The starting design is an antibody Fv that lies across a largely helical face of a DNA-packaging protein from the Terrabacteria group. Every contact and every judgment about binding here comes from computed structures, with nothing measured.

Target, possibly one domain of the protein: MLESVKKALRISNNVFDDEVQGLIDAAKMDLEQSGVDPEVINEDDPLIKRAVTVYCKAEFGYDNPDAGRFRDSYESLKNHLSLAGDYHASVE

Starting design: VH: EVQLVQSGAEVKKPGSSVKVSCKASGGSLKKIIISWVRQAPGQGLEWMGVIFPRSGVKNYAQKFQGRVTITADESTSTAYMELSSLRSEDTAVYYCARLFGFSWGLASWGQGTLVTVSS VL: NFMLTQPHSVSESPGKTVTISCTRSSGDIGIKRVQWYQQRPGSAPTTVIYENKKRPSGVPDRFSGSIDSSSNSASLTISGLKTEDEADYYCQSSGFLLTNQVFGGGTKLTVL

Numbering is sequential along each chain, and binder residues are always marked heavy or light. Heavy CDR2 covers target Q21, G22, D25 and K28, while heavy I33 and heavy W104 sit on the nonpolar patch of target L23, A26 and M29. Heavy CDR3 also reaches target Y55. Light CDR3 gathers around target F16 and E19, and light CDR1 meets target E59 and the loop carrying G61 and Y62.

Light R33H leaves predicted binding essentially unchanged. The arginine forms a salt bridge with target E59 but also sits near the positive charge of target R71. Histidine gives up the bridge and only grazes R71, so the lost attraction and the relieved repulsion may cancel. The arginine stays.

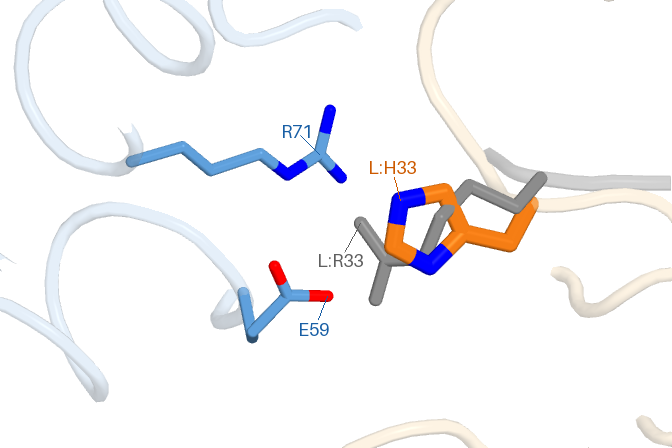
Light R33H, with the old side chain in gray, the new one in orange, and target E59 and R71 in blue. Each close-up shows one of several predicted models, with close polar atoms joined by dashes; a bond that most other predictions lack is treated as absent in the text.

Heavy I32F with heavy S55K ranks lower than the start. Heavy position 32 only brushes target M29 with either side chain. Heavy S55, however, rests against target Q21 and hydrogen-bonds to D25, whereas lysine finds a salt bridge with target E43 and comes close to the like-charged K28. Heavy R54 also loses its hold on target D25, K28 and N42. Disruption of heavy CDR2 is the likelier cause, though the pair does not isolate it.

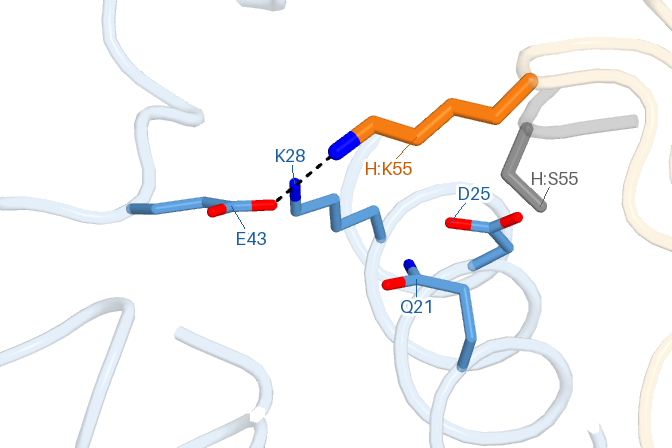
Heavy S55K beside target Q21, D25, K28 and E43.

The heavy F52K variant is predicted to bind far more weakly. The phenylalanine lies against target G22 and D25, where glycine leaves room on the helix for a flat ring. With lysine the complex cannot be placed reliably, which suggests that a flexible, charged chain is a poor substitute even with an aspartate nearby.

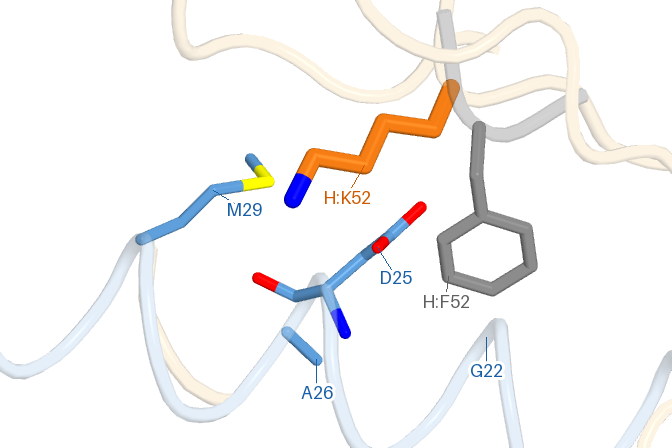
Heavy F52K laid onto the earlier design's pose, with target G22, D25, A26 and M29.

With heavy N59Y, the modelled interaction gets weaker. The asparagine only skims target E19, and tyrosine finds no lasting partner. Meanwhile heavy R54 comes away from target D25 and K28, and heavy S55 loses its backbone hydrogen bond to D25. The bulky ring may shift how the loop sits.

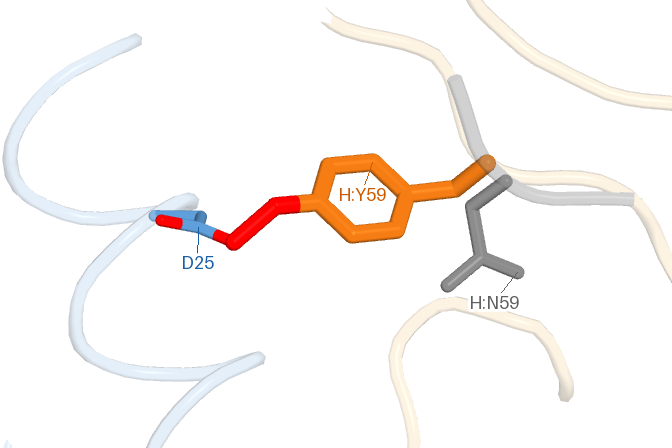
Heavy N59Y and target D25, with the old binder laid onto the new pose.

Heavy V57L reduces predicted binding. Leucine keeps the valine's contact with target Q21 and extends to D18, but target D25 loses both its packing with heavy R54 and its backbone hydrogen bond with heavy S55. Light D28 also ends up near the like-charged target D63. The extra reach seems to cost more than it brings.

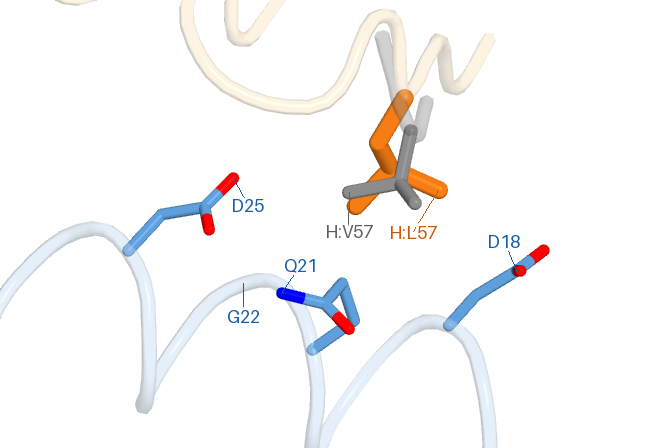
Heavy V57L among target D18, Q21, G22 and D25.

Combining heavy I33V and light L97D gives a variant that ranks far lower, with no dependable arrangement of the complex. Heavy I33 normally rests on target A26 and M29, and light L97 on target F16 and E19. Valine offers less nonpolar surface, and aspartate would put a negative charge beside a glutamate. Either or both could be responsible.

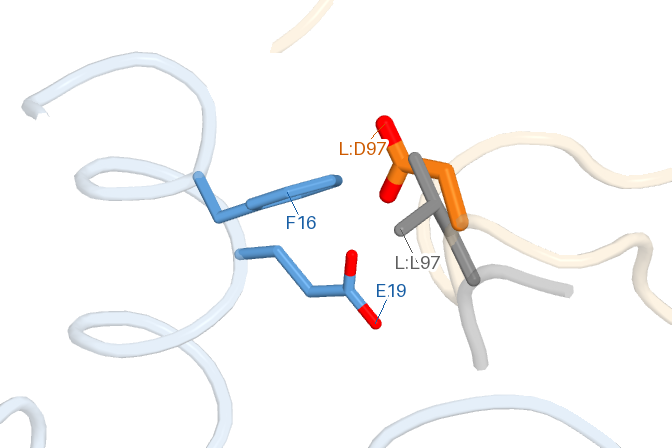
Light L97D with target F16 and E19.

Light T99S improves predicted binding and becomes the best design so far. Serine keeps the threonine's hydrogen bond to target E19 and adds one through the backbone, although light K32 stops packing against target Y62. Removing the methyl group plausibly lets the loop settle closer to the glutamate.

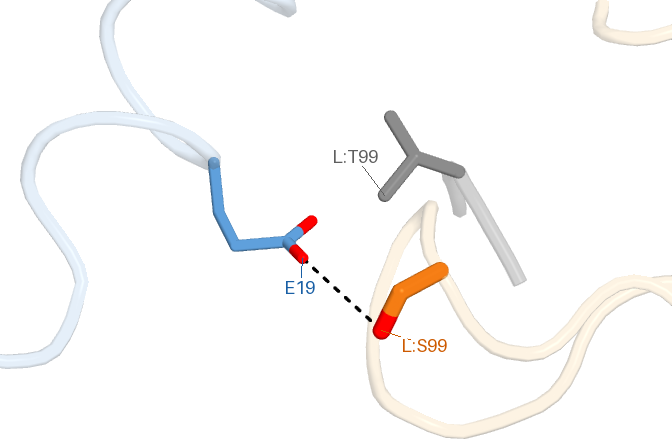
Light T99S next to target E19.

On that background, heavy F102R is expected to be a much weaker binder. The ring, which touches target Y55 in the starting design, lies against target D30 in the best design so far. Arginine might seem a natural partner for that aspartate, yet no trustworthy complex emerges. The position probably needs nonpolar packing more than a complementary charge.

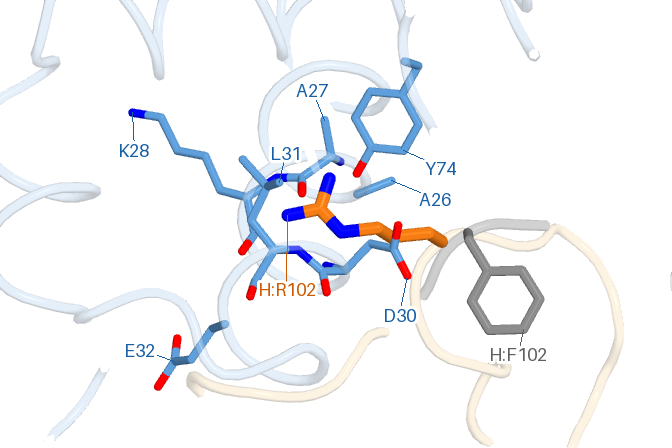
Heavy F102R laid onto the earlier design's pose, near target A26, D30, L31 and Y74.

Light K32R ranks higher and is carried forward with light S99. Like the lysine, arginine hydrogen-bonds to the backbone of target E59 and G61, and its broad guanidinium may suit those carbonyls better despite the nearby target R71. Elsewhere, heavy K31 gains a salt bridge with target E32 and heavy W104 reaches target G22, while light S99 loses its backbone bond to target E19. The benefit may therefore be spread across the interface.

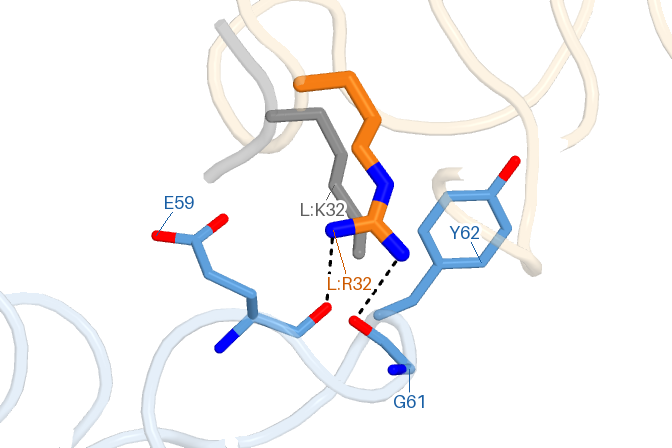
Light K32R with target E59, G61 and Y62.

Heavy K31Q together with light S99K weakens the modelled interaction. Glutamine trades the salt bridge with target E32 for a backbone hydrogen bond to Q33. The new lysine bonds to target E19 only through the backbone, without pairing its charge. Heavy F102 also leaves target Y74, and heavy W104 leaves target G22 and A26. The cost cannot be assigned to one mutation.

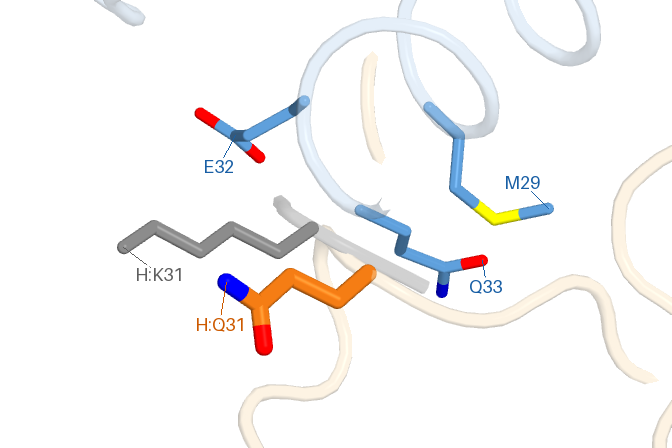
Heavy K31Q beside target M29, E32 and Q33.

Predicted binding is about the same with heavy F100D, which is not kept. The phenylalanine makes only glancing contact with target M29, and aspartate has no stable partner. Heavy K31 loses target E32 and heavy F102 loses target Y55, while light F96 picks up target F60. Tolerance of so drastic a substitution suggests that this side chain contributes little.

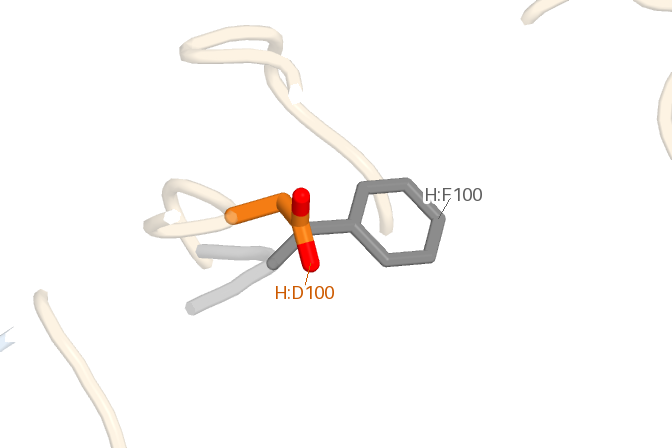
Heavy F100D, with no target residue close enough to be drawn.

A variant carrying heavy V57M and heavy L99M is predicted to bind far more weakly. Heavy M57 lies on target D18 and G22 instead of Q21, and heavy M99 loses the leucine's marginal contact with target M29. Heavy K31 parts from target E32, and heavy I33 from target A26. Excess length at heavy 57 would fit the earlier leucine result, but the second mutation may contribute too.

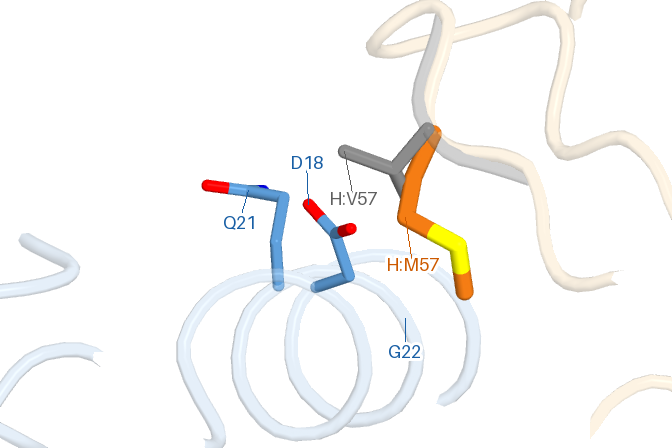
Heavy V57M with target D18, Q21 and G22.

Heavy R54K plus heavy G101A ranks lower. In the best design so far, the arginine lies along target D25 and K28, forms a salt bridge with E32 and hydrogen-bonds to N42. Lysine replaces all this with a contact to target M29. Alanine keeps the glycine's backbone bond to target Y55 and adds packing against A26 and D30. Other contacts shift as well, but the lost arginine network looks like the main cost.

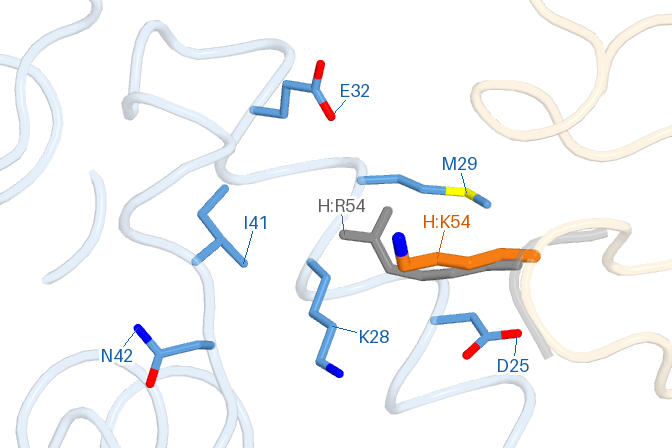
Heavy R54K among target D25, K28, M29, E32 and N42.

Heavy I32T makes no appreciable difference to predicted binding, and isoleucine is retained. Both side chains sit at the edge of contact with target M29, so this position appears peripheral to the interface.

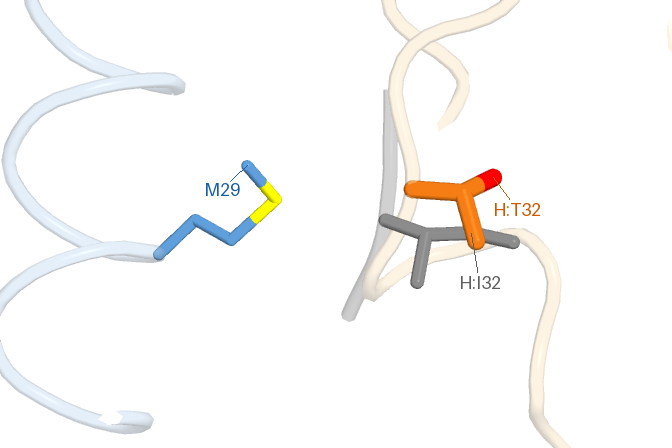
Heavy I32T near target M29.

Predicted binding is reduced when heavy R54K is paired with light L97F. Here the lysine only just reaches target D25 and K28, and heavy S55 loses its backbone bond to D25. Phenylalanine covers target F16 and E19 as leucine does, but neighboring light F96 loses F16, perhaps through crowding. Both variants containing heavy K54 rank lower, which points toward a need for arginine without proving it.

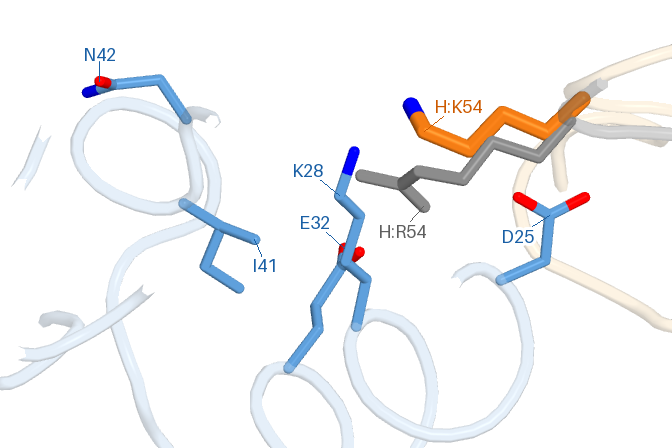
Heavy R54K with target D25, K28, E32, I41 and N42.

With heavy G101P and heavy F102M, the modelled interaction gets stronger, and both join the best design so far. Proline preserves the backbone bond to target Y55 and sets its ring against A26, M29 and D30, and it may also stiffen the loop. Methionine keeps the contacts with target D30 and Y74 but gives up Y55. Light R24 and light D28 gain contacts with target Y62, while heavy W104 loses target G22 and light I31 and light F96 lose backbone bonds. Filling the space left by glycine is an attractive explanation, though neither mutation is tested alone.

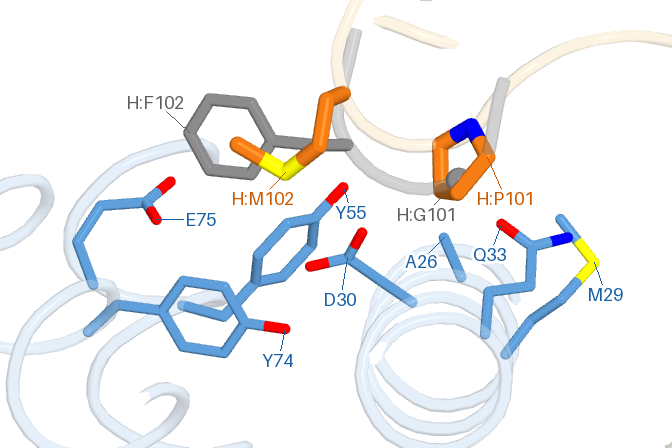
Heavy G101P and heavy F102M with target A26, M29, D30, Y55 and Y74.

Heavy V57L, made on this new background, ranks lower. Leucine again adds target D18 to Q21, and heavy S55 again loses its backbone bond to target D25. The newly gained contacts of light R24 and light D28 with target Y62 also disappear. The repeated pattern suggests that a longer side chain here unseats heavy CDR2.

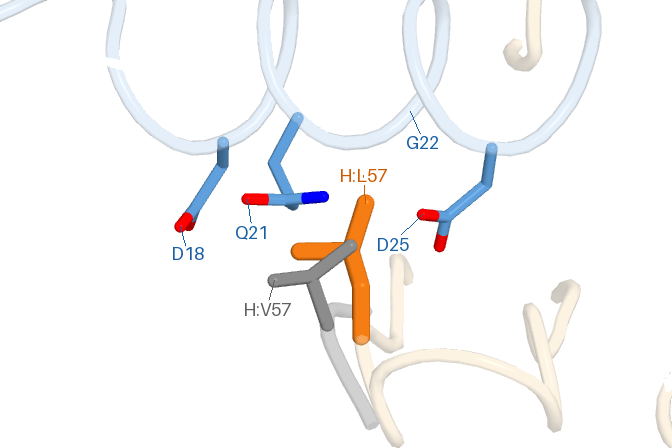
Heavy V57L beside target D18, Q21, G22 and D25.

The best design overall carries light T99S, light K32R, heavy G101P and heavy F102M. It ranks far higher than the start, and its interface is predicted with confidence.

Final design: VH: EVQLVQSGAEVKKPGSSVKVSCKASGGSLKKIIISWVRQAPGQGLEWMGVIFPRSGVKNYAQKFQGRVTITADESTSTAYMELSSLRSEDTAVYYCARLFPMSWGLASWGQGTLVTVSS VL: NFMLTQPHSVSESPGKTVTISCTRSSGDIGIRRVQWYQQRPGSAPTTVIYENKKRPSGVPDRFSGSIDSSSNSASLTISGLKTEDEADYYCQSSGFLLSNQVFGGGTKLTVL

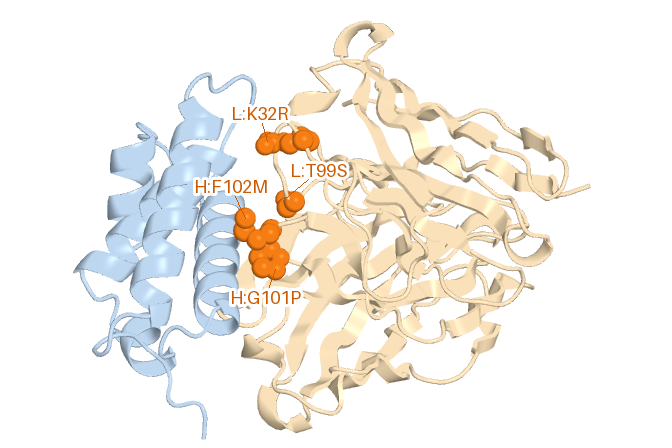
The whole final complex, with the target in pale blue, the binder in pale orange and the side chains that differ from the start as orange spheres.

Against this target, the predictions favor close nonpolar packing along the helix from target G22 to D30. That means an aromatic ring at heavy 52, supported by heavy I33 and heavy W104, and proline at heavy 101 paired with methionine at heavy 102. Around target D25 they favor an undisturbed heavy CDR2, with arginine at heavy 54, a small hydrogen-bonding serine at heavy 55 and a compact valine at heavy 57, while heavy K31 pairs with target E32. On the other chain they favor arginine at light 32 for the backbone of target E59 and G61, nonpolar residues at light 96 to 98, and serine at light 99 for target E19.

The changes to avoid are positive charge at heavy 52 or 102, added bulk at heavy 57 or 59 and, less certainly, charge at heavy 55 or light 97. Heavy 32, heavy 100 and light 33 each tolerate a substitution without predicted gain. A nearby opposite charge on the target is poor grounds for replacing a well-packed side chain, and a new contact has to be weighed against those it displaces.